The starting design is a 91-residue helical minibinder modelled against a lipocalin-like domain-containing protein from Chryseobacterium. Every structure and binding effect described here is computed, not measured.

Target sequence: MKKIFLSLALVSMAACGSDSETLDIIDPNEASIIGKWYIEKAEVYRSGSQQTQTSFSSECEKKRTHEFKTTNMTSITFAPEGNNCVQTDVVTRNYTFDKANMKFWYEEEQDYPYFITQLTQSNMVMEDRTQDVDGDGTKDIIRRFFNKTH

Starting binder: SREFRRMLQSPAFRRWLRRLARMFERYLRRKKNPGSVEVVRGRRLLRRFRRLIRRNDENVGEDPDTEDNVELADQLEDVVQQIQYILIMSV

The two are predicted to dock like this:
């Protein structure tokens, strides 16, 4: 194939750069939280019983997207309604990502951070390390496995 | 299920149900928009869960296999599964 086709693709990108599109260009080989993600599965570890429970997203719930931009994240939620998968909410929240410590928290919720334990070009693992709220000494750790949608 | 009905006889399991309710309530309070569809539906689910827990506590000592107690246990199991799923899959 001649390189002329690659040149046409570059011209198209330049032509599209004048309108409402986000101008953040991310090296596709560099791992980043920026982008659209969905949860494929989650694991819950209960330290009191040393048991792990795994839950997988249904096809309808895989339509839930979590789009991280530089300072905010938008979640679009879906749920079944009869035979249909319907959009139920759109929520945008500001967040801070402390990459040095791999911690992320929503605005005004710094006391409830999420920990990113794996981040690649296409996968992310995020943990919610909720403390035991009734004082019985057990902790639950929720691990969410994200795939990037492109 | 028969296993869920058996577990409901355990005081430890009933304490866990109450702990799950508190955990879900905390989750809903952390949401910044209390009027969103998700929070409104979540609060309704939490109220139903607490009513079912109370009914189960009132029926402690009864035969767990009566028609009414089988239905109560099935409703509790369904709500537990919904709450666990919400907590597990939310970010």
């Amino acid at each position: 194939m001649k390189k002329i086709f690659l040149s046409l693709a570059l011209v198209s990108m330049a032509a599209c750069g004048s309108d409402s599109e986000t101008l953040d260009i991310i090296d596709p080989n560099e791992a980043s939280i920026i982008g659209k993600w969905y949860i494929e599965k989650a694991e819950v570890y209960r330290s009191g019983s040393q048991q792990t429970q795994t839950s997988f997203s249904s096809e309808c719930e895989k339509k839930r997207t979590h789009e991280f931009k530089t300072t905010n994240m938008t979640s679009i939620t879906f749920a079944p309604e009869g035979n249909n998968c319907v959009q139920t909410d759109v929520v945008t929240r500001n967040y801070t990502f402390d990459k040095a410590n791999m911690k992320f928290w929503y605005e005004e919720e710094q006391d409830y951070p999420y920990f990113i334990t794996q981040l690649t070009q296409s996968n992310m693992v995020m943990e919610d390390r909720t403390q035991d709220v009734d004082g019985d000494g057990t902790k639950d750790i929720i691990r969410r496995f994200f795939n990037k949608t492109h | 299920s028969r296993e869920f009905r058996r577990m409901l006889q355990s005081p430890a399991f009933r304490r866990w149900l109450r702990r799950l309710a508190r955990m879900f309530e905390r989750y809903l309070r952390r949401k910044k928009n209390p009027g969103s569809v998700e929070v409104v539906r979540g609060r309704r689910l939490l109220r139903r869960f607490r009513r079912l827990i109370r009914r189960n506590d009132e029926n402690v000592g009864e035969d767990p296999d009566t028609e009414d107690n089988v239905e109560l246990a099935d409703q509790l199991e369904d709500v537990v599964q919904q709450i666990q799923y919400i907590l597990i899959m939310s970010v």

The binder sits with the end of helix 4 and its short C-terminal tail against the target's strands. The backbones of binder L87, I88 and S90 hydrogen-bond to target R144, while the terminal V91 rests among target H66, Y114, M126 and F146. Elsewhere, binder R19 on helix 2 and K32 in the following loop form salt bridges with target D134 and E108, respectively. Each variant is compared with its parent, the best design up to that point.

R41K leaves predicted binding about the same. The helix 3 arginine only grazes target T88 and lysine finds no lasting partner, so there seems little to lose. The starting design remains the parent.

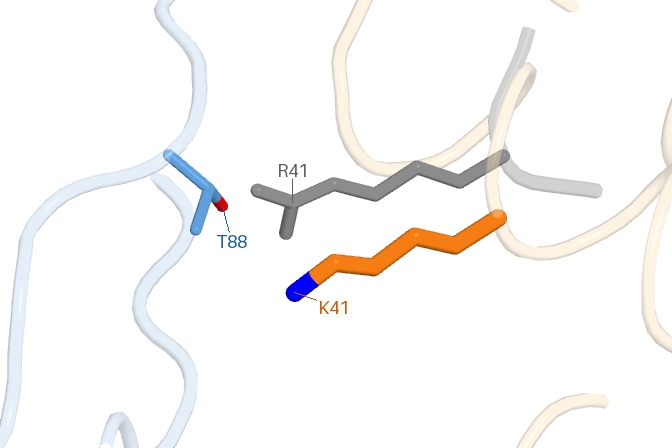
R41K near target T88, with the old side chain in gray, the new one in orange and target residues in blue. Here and below, any dashes link polar atoms that lie close in one sampled model; the text follows the consensus of the predictions, so the two can differ.

K32R+Q75E scores level with the parent and is not kept. Binder K32 gives up its contacts with target E108 and E109, though binder R30 now leans on E109, perhaps compensating. Position 75, on helix 4, has no stable target contact before or after.

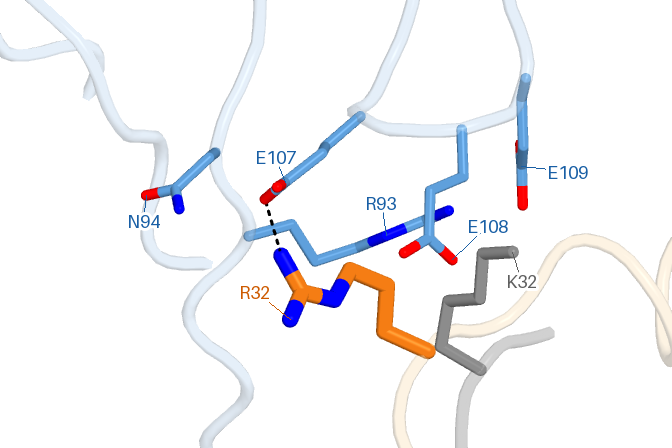
K32R with target R93, N94, E107, E108 and E109.

Q84N is predicted to bind far better and becomes the parent. On helix 4, glutamine hardly reaches target Q53, whereas asparagine, one carbon shorter, hydrogen-bonds to the backbone of target V133. The pose shifts, bringing binder F13, R30 and K31 against target G135, R93 and D89, respectively. The gain probably reflects this reseating as well as the new bond.

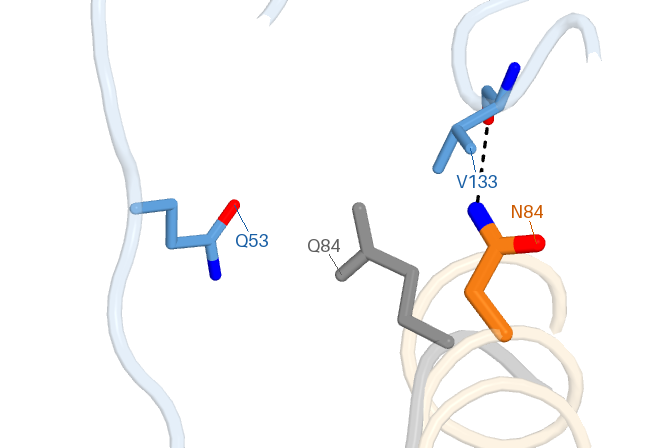
Q84N with target Q53 and V133.

N84E scores far below the parent. The bond to target V133 disappears, the pose moves again, and binder R30 leaves target R93. Unlike asparagine, glutamate cannot donate a hydrogen bond to a backbone carbonyl, and its added length and charge likely suit this acidic target loop poorly.

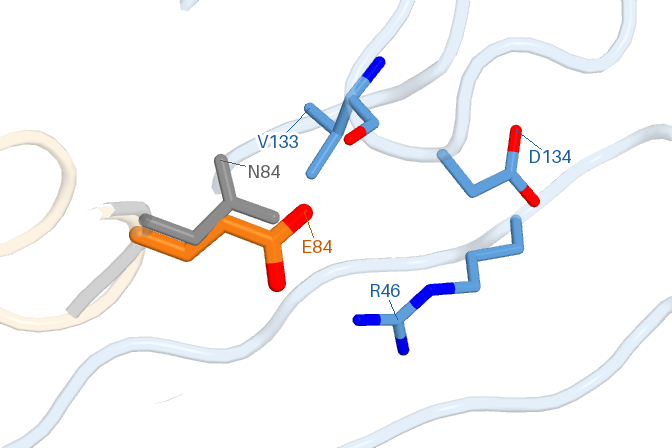
N84E with target R46, V133 and D134.

E38Q is predicted to weaken binding. Glutamine preserves this helix 3 position's hydrogen bond and packing with target T88 but cannot keep the salt bridge to target R64. In this parent, the charge appears to be worth having.

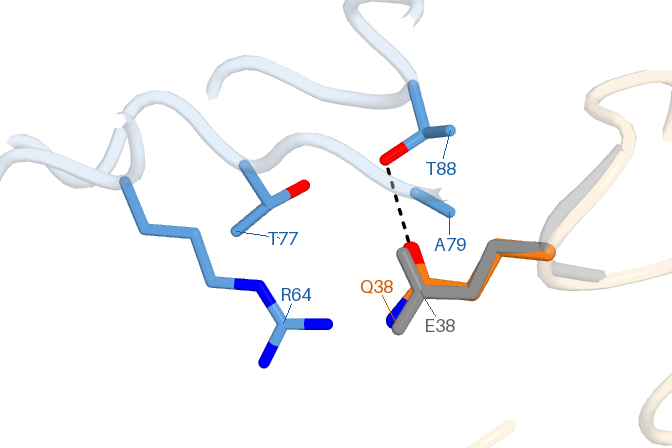
E38Q with target R64, T77, A79 and T88.

With K32R+R41I, the design is predicted to bind worse. Binder residue 32 still bonds to target D89 through its backbone, while isoleucine drops the hydrogen bond that R41 now makes to the backbone of target P80. That is the visible loss, but it need not be the cause, and neither mutation can be blamed alone.

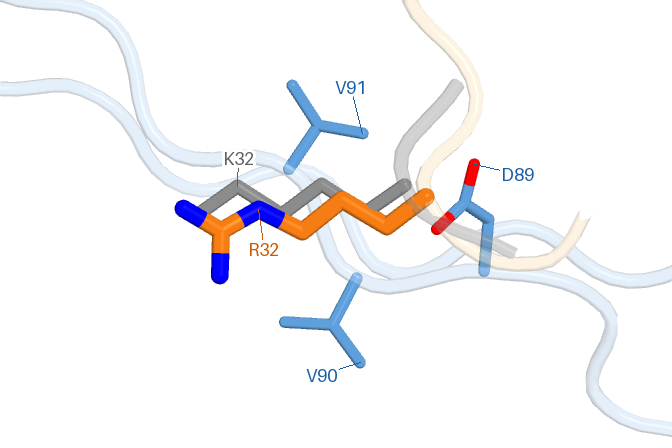
K32R with target D89, V90 and V91.

K32D scores below the parent. The loop's backbone bond to target D89 survives, but two acidic side chains now sit close together and probably repel. Binder E38 also trades its salt bridge with target R64 for a hydrogen bond to T77.

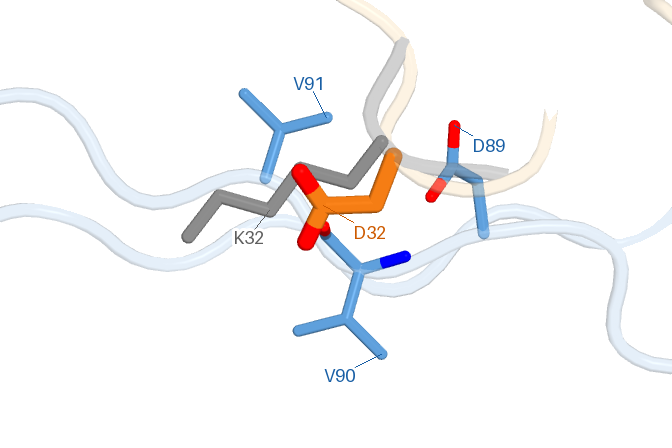
K32D with target D89, V90 and V91.

M89F is predicted to weaken binding. At the end of helix 4, methionine lies against target K41 and S57, and the ring adds target I39, A42, S55 and F56. Meanwhile binder V91 loses touch with target F146, suggesting that the rigid ring gains its contacts at the tail's expense.

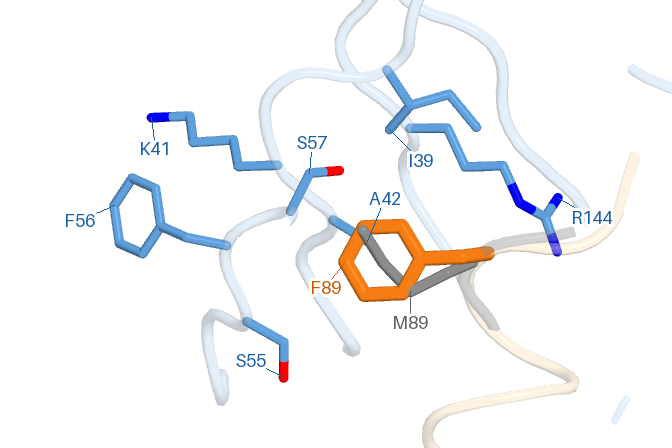
M89F with target I39, K41, A42, S55, F56, S57 and R144.

M23R+V91F is predicted to strengthen binding, and both mutations join N84 in the new parent. On helix 2, arginine turns a glancing contact with target Q131 into packing and a hydrogen bond. In the tail, valine touches only target H66 and F146 with its side chain, whereas phenylalanine also reaches F68, M73, F104, Y106, Y114, M126 and R144, keeping the backbone bond to Y106. Filling this largely aromatic pocket plausibly helps, though the two mutations' shares cannot be separated. The gain comes despite binder E38 losing its salt bridge to target R64.

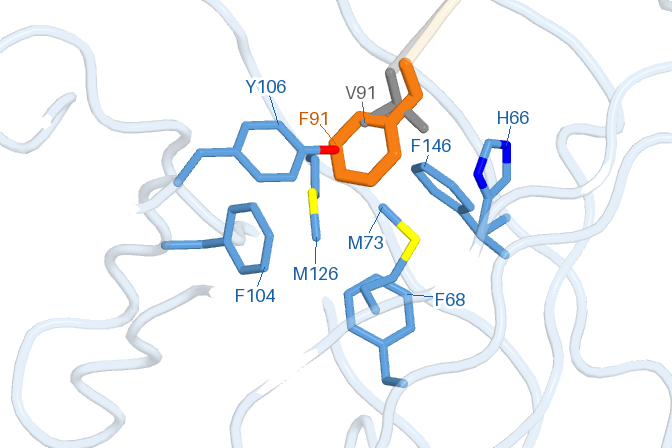
V91F with target H66, F68, M73, F104, Y106, M126 and F146.

N33D+F91Y scores far below this parent. In the binder's loop, aspartate loses asparagine's hydrogen bonds to target T88 and D89. Tyrosine stays in the pocket and bonds to target Y106 but no longer meets F68, M73 or F104, and binder S90 lets go of target R144. A hydroxyl in a nonpolar pocket and an acid near target D89 could both be costly.

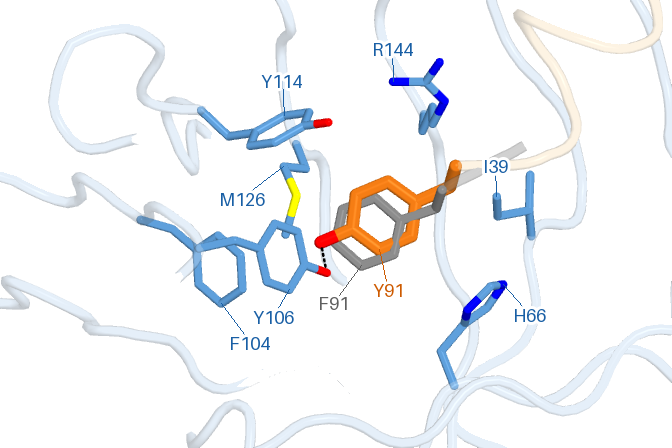
F91Y with target I39, H66, F104, Y106, Y114, M126 and R144.

Y85R+I88R makes no clear difference to predicted binding, so the parent stays. On helix 4, R85 replaces tyrosine's packing and hydrogen bond with a salt bridge to target E61 and a bond to the backbone of target F56. Binder R88 loses target I142, keeps V44 and the backbone bond to R144, and adds A42 and S55. Arginine's long stem and polar tip seem to repay what is lost.

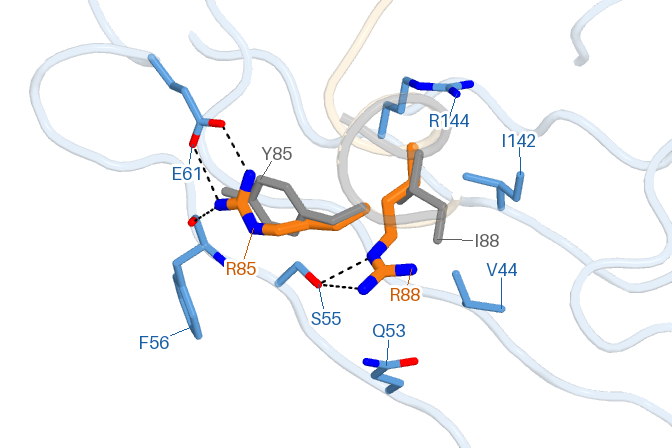
Y85R+I88R with target V44, Q53, S55, F56, E61, I142 and R144.

R41F+Y85R scores on a par with the parent and is also set aside. Binder R85 again engages target E61 and F56, while F41 forfeits the bond to target P80 and finds nothing in its place. That bond may matter little, unless the two mutations offset each other.

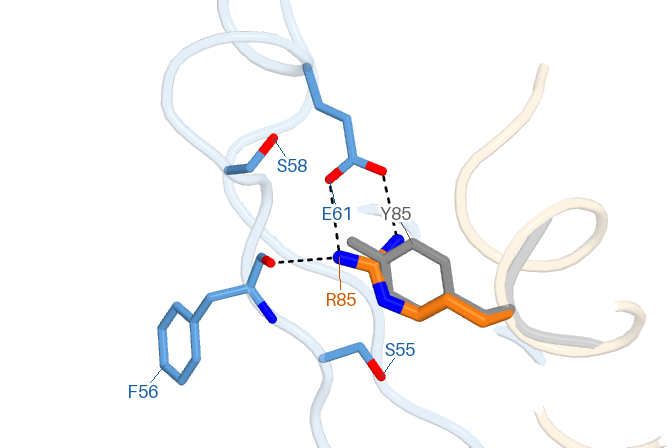
Y85R with target S55, F56, S58 and E61.

W16T is predicted to bind far worse. The helix 2 tryptophan lies across target V133, D134 and G135 and hydrogen-bonds to the backbone of D132, but threonine reaches only G135. Binder M7 and F13 also come away from this target loop, so the broad indole appears to seat the whole patch. Contacts gained elsewhere, including binder E38's restored salt bridge, do not make up for it.

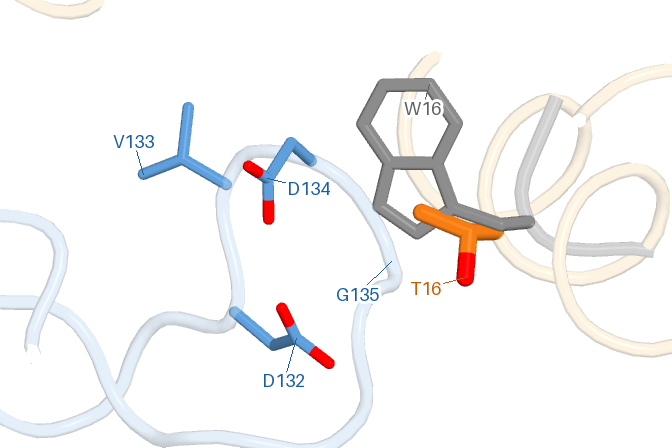
W16T with target D132, V133, D134 and G135.

W16L+F91V scores far below the parent. The binder can no longer be placed reliably on the target, so there are no new contacts to interpret. Shrinking both the ring on the target loop and the ring in the pocket probably removes two anchors at once, even though both replacements are hydrophobic.

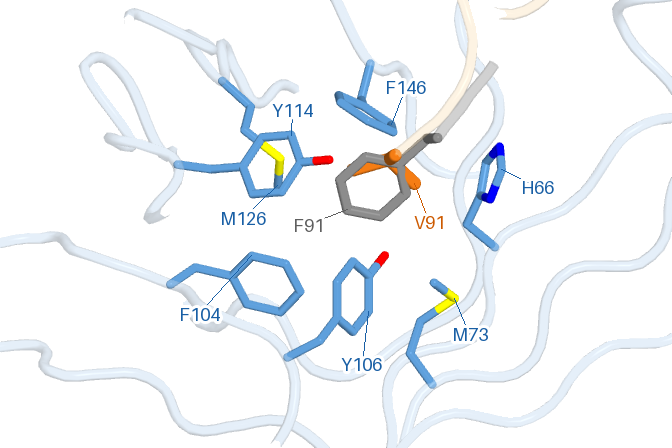
F91V with target H66, M73, F104, Y106, Y114, M126 and F146.

R41K, now on the current parent, leaves predicted binding essentially unchanged and is not kept. Lysine merely brushes target P80 where arginine hydrogen-bonds to it, and binder V37 picks up target E81. The bond to P80 looks dispensable here.

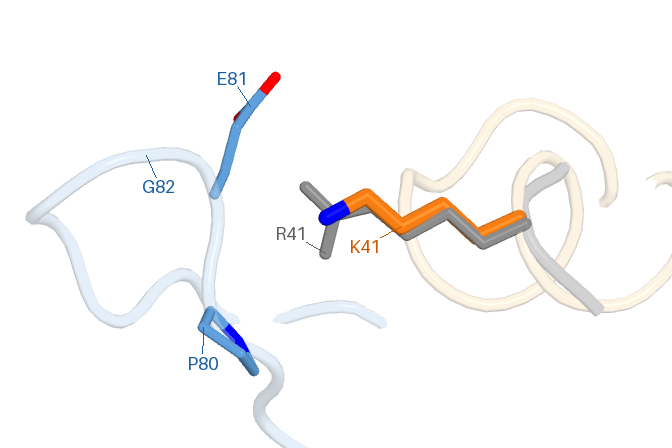
R41K with target P80, E81 and G82.

F13N is predicted to weaken binding. The helix 2 phenylalanine covers target G135, which asparagine scarcely reaches. Binder M7 also loses target D136, and binder N33 its bond to target T88. Glycine leaves the backbone exposed, which likely favors a flat ring over a small polar group.

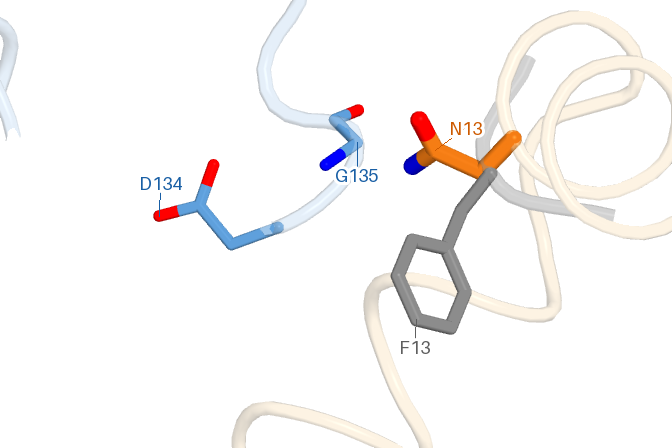
F13N with target D134 and G135.

W16H+S90W scores below the parent. Histidine retains target D134 and G135 but loses V133 and the bond to D132, and binder M7 and F13 again disengage. In the tail, W90 exchanges the backbone bond to target R144 for a hydrogen bond to target E61 and packing against R64. The loosened loop patch resembles that of W16T, although either mutation could contribute.

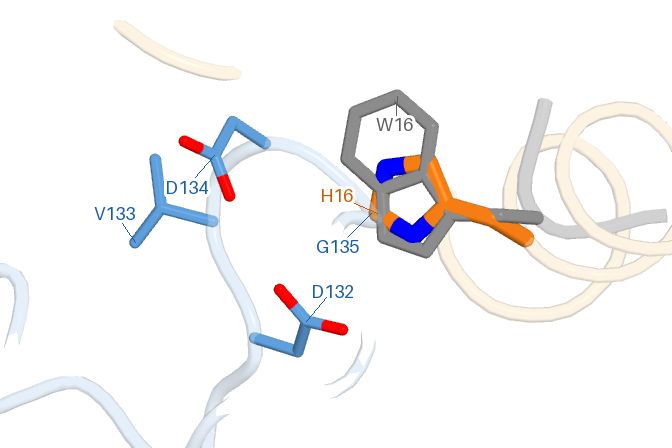
W16H with target D132, V133, D134 and G135.

The best design overall is M23R+Q84N+V91F, which has a confidently modelled interface and is predicted to bind far better than the start.

Final binder: SREFRRMLQSPAFRRWLRRLARRFERYLRRKKNPGSVEVVRGRRLLRRFRRLIRRNDENVGEDPDTEDNVELADQLEDVVQQINYILIMSF

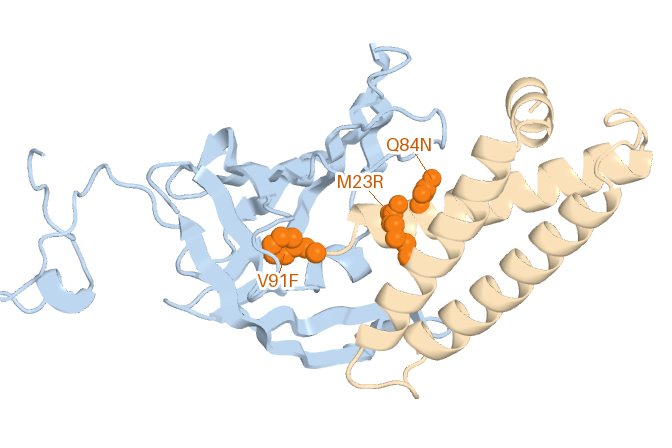
The final complex, with the target in pale blue, the binder in pale orange and the side chains changed by M23R+Q84N+V91F as orange spheres.

The predictions favor a binder that holds two parts of this target, the aromatic pocket among its strands and the loop from Q131 to D136. For the pocket, they favor phenylalanine at binder position 91, with the backbone of positions 87, 88 and 90 bonded to target R144. For the loop, they favor tryptophan at binder position 16, a flat hydrophobic ring at 13 and a short amide at 84. Arginine at 23 adds a bond there, though its benefit is seen only together with F91.

Binder positions 85 and 88 tolerate arginine as a pair, and 41 tolerates lysine, all without predicted gain. The predictions disfavor smaller side chains at 13 and 16, acids at 32 or 84, glutamine in place of E38, and N33D combined with F91Y. They also disfavor phenylalanine at 89, where touching more of the target comes with weaker predicted binding.